# Notebook: fitting a two-helix minibinder to an RteC domain

The target was an RteC domain-containing protein from Bacteroidales, possibly one domain of a longer chain. Every complex and every verdict on binding below was computed from predicted structures; nothing was measured.

Target sequence: MDIFYVYPYLLLLEQGDCDAKKLNEASNDFIRHICRLHEGHGDRLRVFFHLQYMKFRLTVLRERYHNNGQNHLPCYCHVVGAIMYVENTMERLGTPQEDTGGKTGCPPGEGPPVLWTADAINLVELLYACHELKLFNNGEISLKDLTAHVCQTFGVDVKNVSSYYARMRRRKGDDRTYFIDRLREALLRKMDTDDEKQYRRNK

Starting binder, 75 residues: MFDEIEEDFIQKIEEYLQEFQKIFIRKYKELSKNGDEPEVDKFLKKVMKKFDSFVDKFFGILKKFRKEEKEKKKK

Computed backbone of the complex, before any changes:
Amino acid sequence: MDIFYVYPYLLLLEQGDCDAKKLNEASNDFIRHICRLHEGHGDRLRVFFHLQYMKFRLTVLRERYHNNGQNHLPCYCHVVGAIMYVENTMERLGTPQEDTGGKTGCPPGEGPPVLWTADAINLVELLYACHELKLFNNGEISLKDLTAHVCQTFGVDVKNVSSYYARMRRRKGDDRTYFIDRLREALLRKMDTDDEKQYRRNK
Amino acid sequence: MFDEIEEDFIQKIEEYLQEFQKIFIRKYKELSKNGDEPEVDKFLKKVMKKFDSFVDKFFGILKKFRKEEKEKKKK
């Protein structure tokens, strides 16, 4: 394999004017190819250099989007997610295991990278609530490990989870669960809207 | 498409990766031939850390050049 191979996904991101369908298809092909390299019989050192080259190119794009004030565009989200995916794959490459005991297999998502674009404190609020209900691994994962995984998956930088929680505890009035309350209201509003649409159609 | 500064950085990165691959592939094959898998894993981790340092230095330089270029163009 040529370590300097440039995926169609990267070419689309370099152009910056991508149709969402084309981006999603190219992202899926990029993810599948990287997954096969990680699982493959290939030279691990060559795979590392290829992934390192991908990281270099994607980081140049990330810096360009930042310099141009374009870090709100969907292509920027794709670039950040692709960097995280490549970094995660390189990390697993350094500790190869043929034992299937921890067979998480290929990376999750079949679609485009998914990024958390809201404030980090809102994500922390959500994760604390999910952890109290033991929604992940039957509660057998620590909040620290859960937060690290979710932040890496969704492109969020949270350095100190407990400082965010302390800020939430200091909120006054009924604002301690502000974001969760907004989530509840938004979902109910969507259900009401969809019910109204179905009623009008059935008339 | 990359601008001129970005193109220069990409070309330099390719040159460095080619040279590092040549150097590291010899050591990698030597360790693999001895069948010492913990040493191979240890070597790969050292290579990964070296490149993290280079990446940080390169993008620090790129950011500095872009700031200087912007300040020149305000004439």

The starting binder laid two helices over the target. From helix 1, I13, L17, F20 and F24 faced a greasy patch that included the target's F4, F49, Y53 and F56. From helix 2, V47, F51, V55 and F59 covered the target's F48, F49, F56 and V60. Charge pairs lay around this core: binder E6 with target R64, D41 with R44, D52 with K55, and K63 with E63. The binder's first residue, M1, held target E14 and R64 through its backbone.

Each step below changed the best design so far, called the reference.

## Step 1: E6Y + E14V + L17F

The binder was changed by E6Y + E14V + L17F. What followed for binding was a large predicted impairment, so the reference stayed as it was. On helix 1, E6 had paired with the target's R64, E14 had hydrogen-bonded to Y53, and L17 had sat among F4, F49, Y53 and F56. The new complex had no placement worth trusting. Losing the negative charge opposite R64 may have hurt, but the three changes cannot be separated.

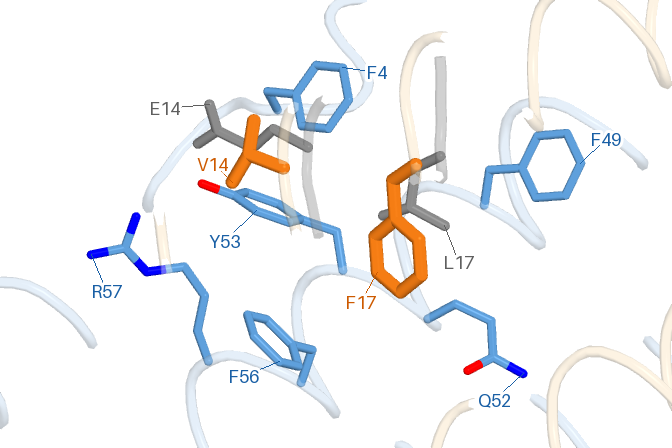
Close-up of L17F and E14V, with old side chains gray, new ones orange, and the target's F4, F49, Y53 and F56 blue. Here and below, any dashes link polar atoms that lie close in one sampled model; the text goes by what most predictions agree on, which may be fewer bonds.

## Step 2: L44I + K45S

Owing to L44I + K45S, the complex was predicted to weaken greatly, and the reference was kept. These neighbors open the target-facing part of helix 2. L44 had covered the target's R44 and L45, while K45 had lain against G94. The model could not place the variant reliably. Serine is much shorter than lysine and may have left G94 uncovered, though L44I could equally be to blame.

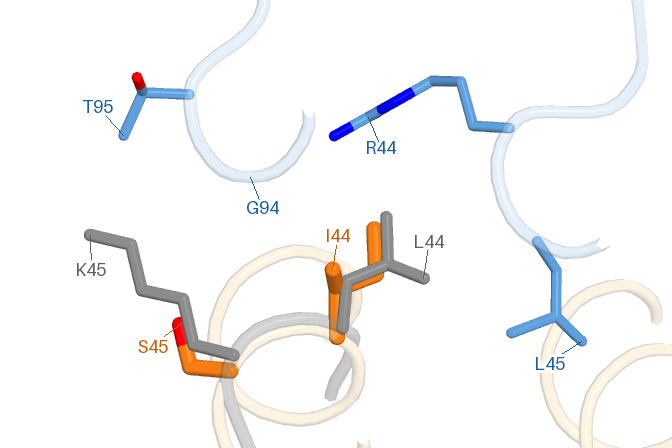
Close-up of L44I and K45S, laid onto the earlier design's pose, near the target's R44, L45, G94 and T95.

## Step 3: D41E

Consider D41E, made alone: it was predicted to worsen binding greatly, and the reference did not move. D41, near the start of helix 2, had formed a salt bridge with the target's R44 and touched P96. Glutamate keeps the charge, yet no dependable pose came back. The extra length may have fitted poorly beside P96; that is an inference.

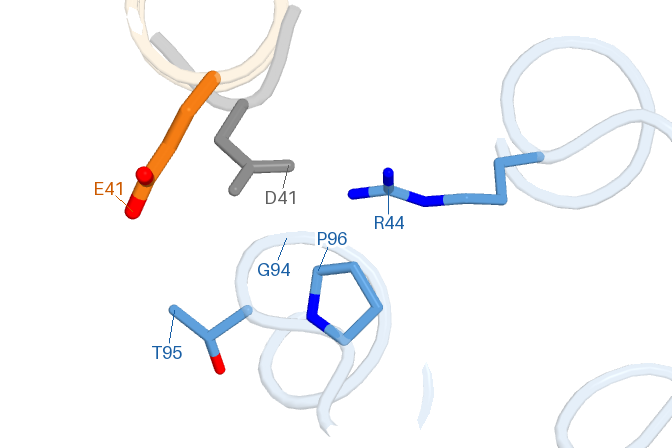
Close-up of D41E, laid onto the earlier design's pose, near the target's R44, G94, T95 and P96.

## Step 4: M1S + L44I + F51V

With M1S + L44I + F51V made, binding to the target was expected to be much poorer, and the reference stood. M1 had bonded to the target's E14 and R64 through its backbone, L44 had covered R44 and L45, and F51 had filled space against F48, F49 and Q52. The variant's pose was too uncertain to show what replaced those contacts, so the loss cannot be assigned to any one change.

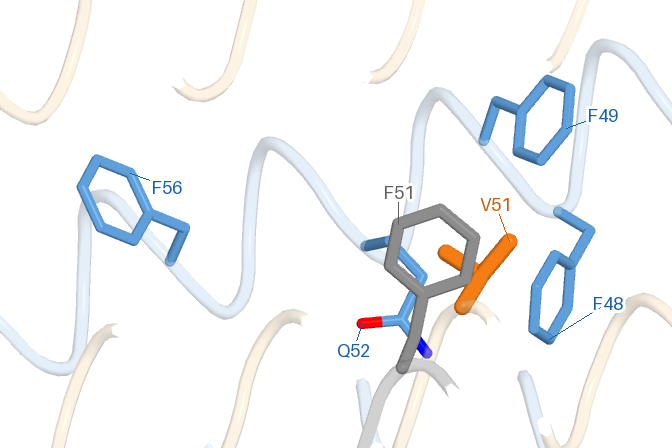
Close-up of F51V, near the target's F48, F49, Q52 and F56.

## Step 5: Y28L + D41E + K63Q

The binder was changed by Y28L + D41E + K63Q. The predicted consequence for binding was severe impairment, and nothing was carried forward. Y28, late in helix 1, had rested on the target's D43 and L45; D41 had paired with R44, and K63 with E63. None of these could be traced in the new model. D41E had already done badly alone, which may be explanation enough; the other two remain untested by this step.

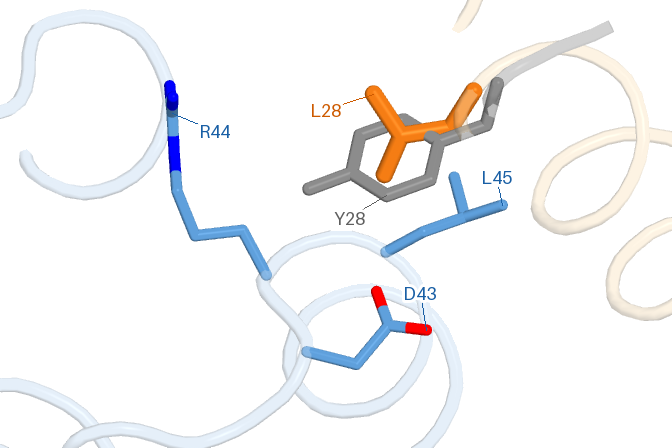
Close-up of Y28L, laid onto the earlier design's pose, near the target's D43, R44 and L45.

## Step 6: F59I + K70E

Owing to F59I + K70E, the modelled complex weakened greatly, leaving the reference in place. F59, on helix 2, had covered the target's F56, T59 and V60, while K70, near the tail, had made only slight contact with N67. No clear pose emerged. Isoleucine is smaller than phenylalanine and may have covered less of that patch, although K70E was changed alongside it.

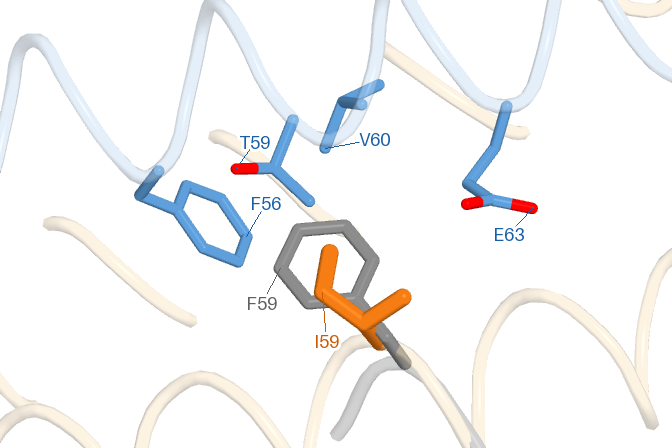
Close-up of F59I, near the target's F56, T59, V60 and E63.

## Step 7: V47I + K63R

Consider V47I + K63R: together they were predicted to worsen binding by a wide margin, so the reference was unchanged. V47 had touched the target's F48 from the middle of helix 2, and K63 had paired with E63 farther along. Both replacements were conservative, one greasy for greasy and one positive for positive. With no trustworthy placement, the contacts do not explain the result.

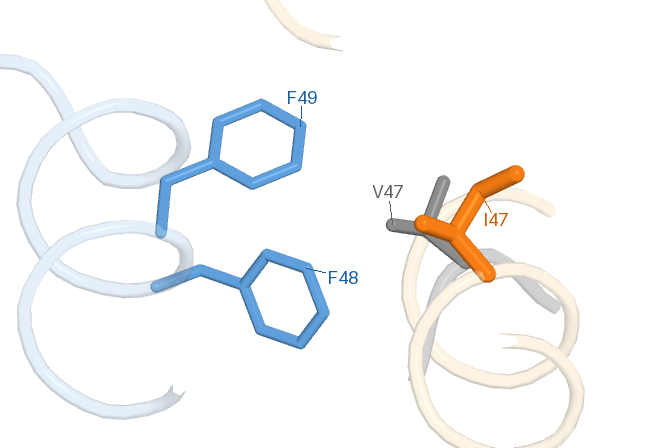
Close-up of V47I, near the target's F48 and F49.

## Step 8: I10L + L17M

With I10L + L17M made, binding was predicted to be far poorer, and the reference remained. On helix 1, I10 had lain against the target's R57, and L17 had nestled between F4, F49, Y53 and F56. Both new side chains are still hydrophobic, so greasiness alone was evidently not enough. The model settled on no firm pose, and the cause stays open.

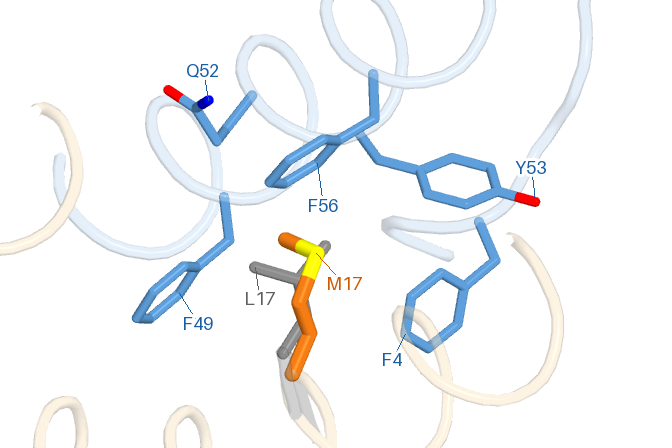
Close-up of L17M, near the target's F4, F49, Q52, Y53 and F56.

## Step 9: K45Q + V55I + K70E

The binder was changed by K45Q + V55I + K70E. Modelled binding was strongly impaired, and the reference held. This time some contacts could be read. Q45 only grazed the target's G94, T95 and P96, I55 made light contact with Q52 and F56, and E70 reached nothing steadily. Elsewhere, I10 gained F56, but M1 lost its backbone bond to R64, F2 left V60, and K63 lost its salt bridge with E63. This scattered loosening fits the poor result without singling out a change.

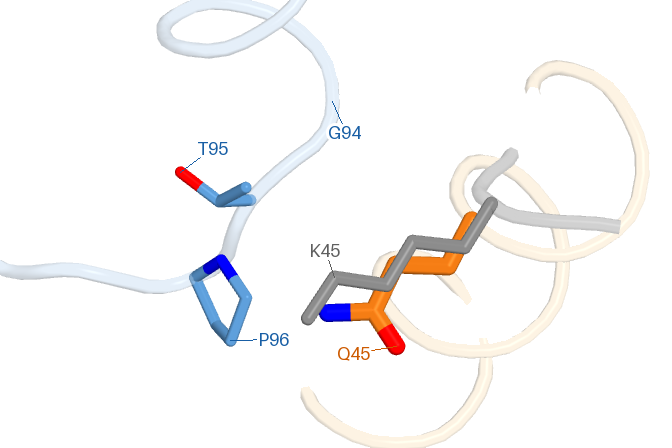
Close-up of K45Q, near the target's G94, T95 and P96.

## Step 10: F2R + D52Y

Owing to F2R + D52Y, the complex was expected to be much weaker, and the reference was retained. F2, in the leading loop, had covered the target's E14, V60 and L61; R2 held no steady contact. D52 had paired with K55, whereas Y52 lay on F4 and Y53 in a differently placed binder. A charged arginine probably suits the greasy V60 and L61 less well than phenylalanine, but the shifted pose blurs the comparison.

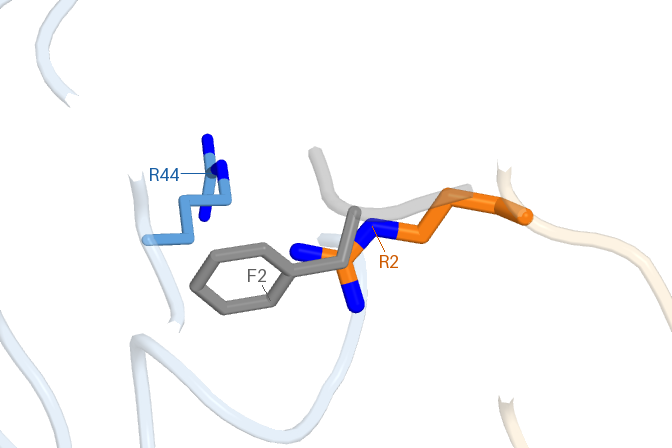
Close-up of F2R, with the old binder laid onto the new pose, near the target's R44.

## Step 11: F59L

Consider F59L, a single change: it was predicted to worsen binding greatly, and the reference stayed put. F59 had covered the target's F56, T59 and V60. Leucine is also hydrophobic but smaller, and its complex had no reliable pose. A shorter reach across this patch is a plausible reason, not a demonstrated one.

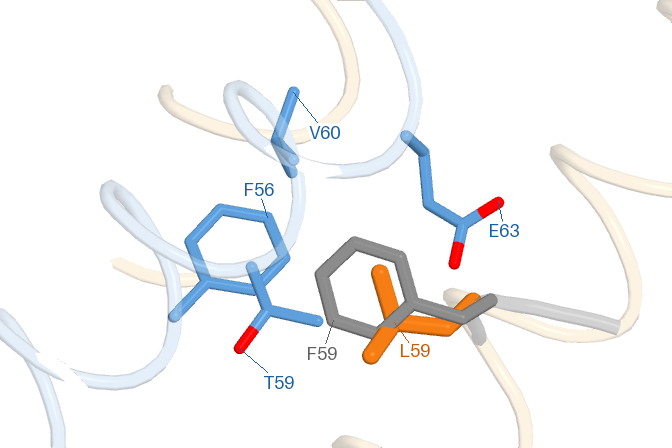
Close-up of F59L, near the target's F56, T59, V60 and E63.

## Step 12: I25M

With I25M made, binding was predicted to be better, and M25 was carried into the reference. I25, on helix 1, had touched only the target's L45; M25 reached D43, L45 and R46. Nearby, Q21 gained I3, F58 gained F56, and V47 moved from F48 to L45. Methionine's longer side chain probably accounts for the wider contact.

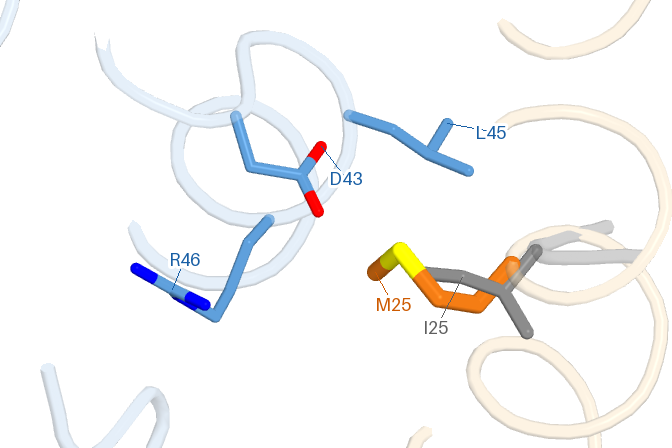
Close-up of I25M, near the target's D43, L45 and R46.

## Step 13: I13L + D52S + K63M

The binder was changed by I13L + D52S + K63M. What followed was a predicted enhancement of binding, and all three changes joined the reference. L13 kept the target's F56 and added Y53. D52 no longer had a steady partner in the reference, while S52 hydrogen-bonded to Q52. K63 had only grazed E63; M63 lay against it. I10 exchanged R57 for Y53 and F56, and F59 gained E63, though F9 lost V60 and F20 lost F49. The richer contacts may explain the gain, but credit belongs to the set.

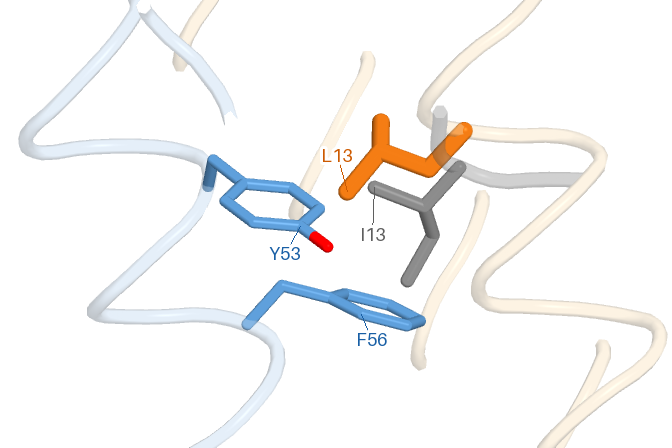
Close-up of I13L, near the target's Y53 and F56.

## Step 14: D41A + F51V

Owing to D41A + F51V, the complex was predicted to strengthen, and both changes were adopted. A41 gave up the salt bridge with the target's R44 but kept P96. V51 kept F48 and F49 while losing Q52. Around them, F20 regained F49, and E37 reached P96 and hydrogen-bonded to the backbone of Q97; L17 lost F49 and Q21 lost I3. Smaller side chains may have let the helix settle differently, but the two effects were not separated.

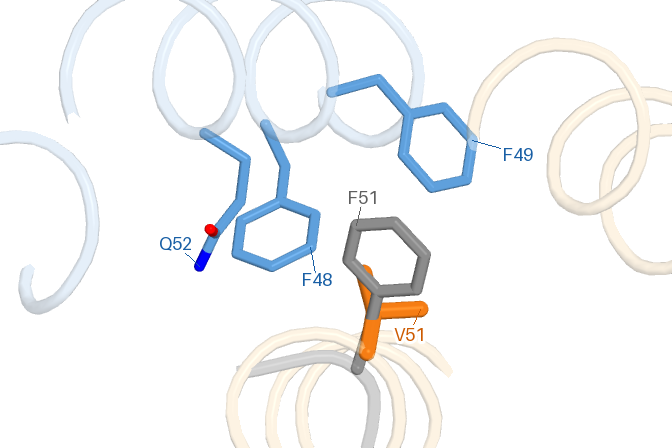
Close-up of F51V, near the target's F48, F49 and Q52.

## Step 15: L17D

Consider L17D, made alone: it was predicted to worsen binding greatly, so the reference kept its leucine. L17 now lay against the target's F4 and Y53. With D17 in its place, the model found no convincing pose. A negative charge is likely to be costly beside these aromatic rings.

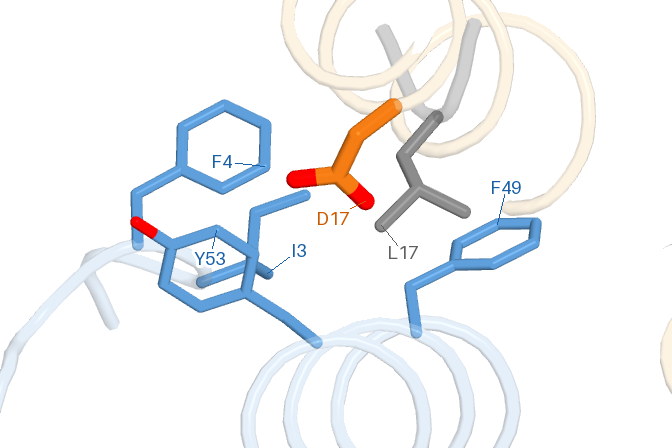
Close-up of L17D, laid onto the earlier design's pose, near the target's I3, F4, F49 and Y53.

## Step 16: M1H + Y28W

With M1H + Y28W made, binding was predicted to be comparable, and neither change was carried forward. H1 kept the backbone bonds to the target's E14 and R64. Y28 had touched D43 and L45 and hydrogen-bonded to the backbone of R44; W28 hydrogen-bonded to D43 and covered D43, R44 and L45. Both are large aromatics able to hydrogen-bond, which may be why little changed.

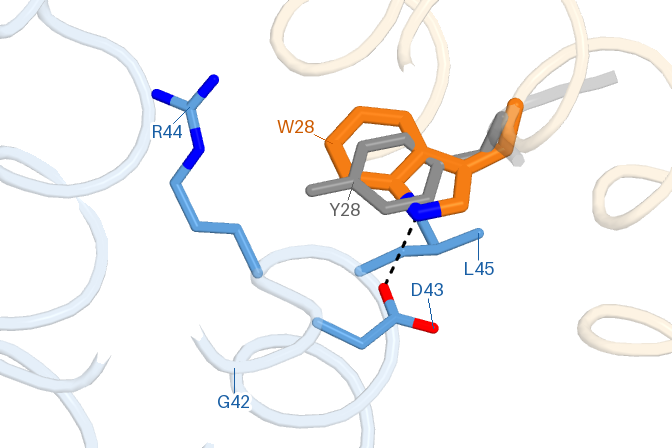
Close-up of Y28W, near the target's G42, D43, R44 and L45.

## Step 17: K45E + F59M

The binder was changed by K45E + F59M. No net effect on binding was predicted, and the reference was left alone. E45 lost K45's contact with the target's G94. M59 kept F56, T59 and V60 but dropped E63. Methionine is long and hydrophobic, which may be how it still covered most of the patch.

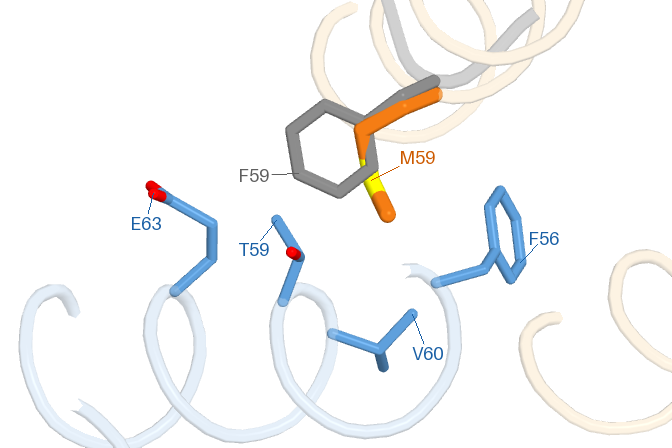
Close-up of F59M, near the target's F56, T59, V60 and E63.

## The final design

The best design was the reference from step 14, carrying I13L + I25M + D41A + F51V + D52S + K63M. Its binding was predicted to be far better than the starting binder's, with a confidently modelled interface. There, E37 also formed a salt bridge with the target's R44, the residue D41 had once paired with.

Final binder sequence: MFDEIEEDFIQKLEEYLQEFQKIFMRKYKELSKNGDEPEVAKFLKKVMKKVSSFVDKFFGILMKFRKEEKEKKKK

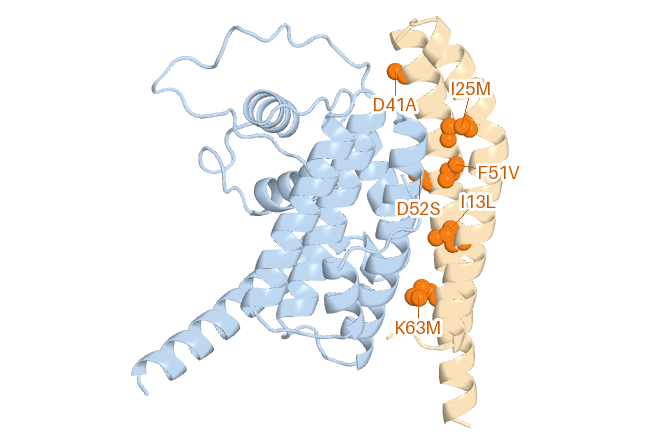
The whole final complex, with the target pale blue, the binder pale orange, and side chains that differ from the start shown as orange spheres.

## What this target wants from a binder

The predictions favor a hydrophobic core on two helices. On helix 1, I10, L13 and L17 meet the target's F4, Y53 and F56. Position 17 should stay uncharged: aspartate alone did great predicted harm, and phenylalanine and methionine appeared only in sets that failed. Position 25 favors long, flexible methionine over isoleucine, the clearest single gain. Position 28 appears to suit a large aromatic, since tryptophan held up alongside M1H.

On helix 2, V51 covers F48 and F49, and F59 covers F56, T59 and V60. Position 59 seems to need reach: leucine alone failed, while methionine was tolerated alongside K45E. At position 41, the predictions disfavor glutamate; alanine came with a gain, but only together with F51V. M63 suited its spot as part of a successful set, so a positive charge opposite the target's E63 does not look essential.

At the edges, E6 facing R64, E14 facing Y53, and E37 facing R44 and Q97 are sensible to keep, though none was tested alone. The same caution covers F2, whose replacement by arginine came with a second change and a shifted pose. Conservative swaps deserve no automatic trust here: several sets made of them were predicted to fail badly, for reasons the contacts do not show.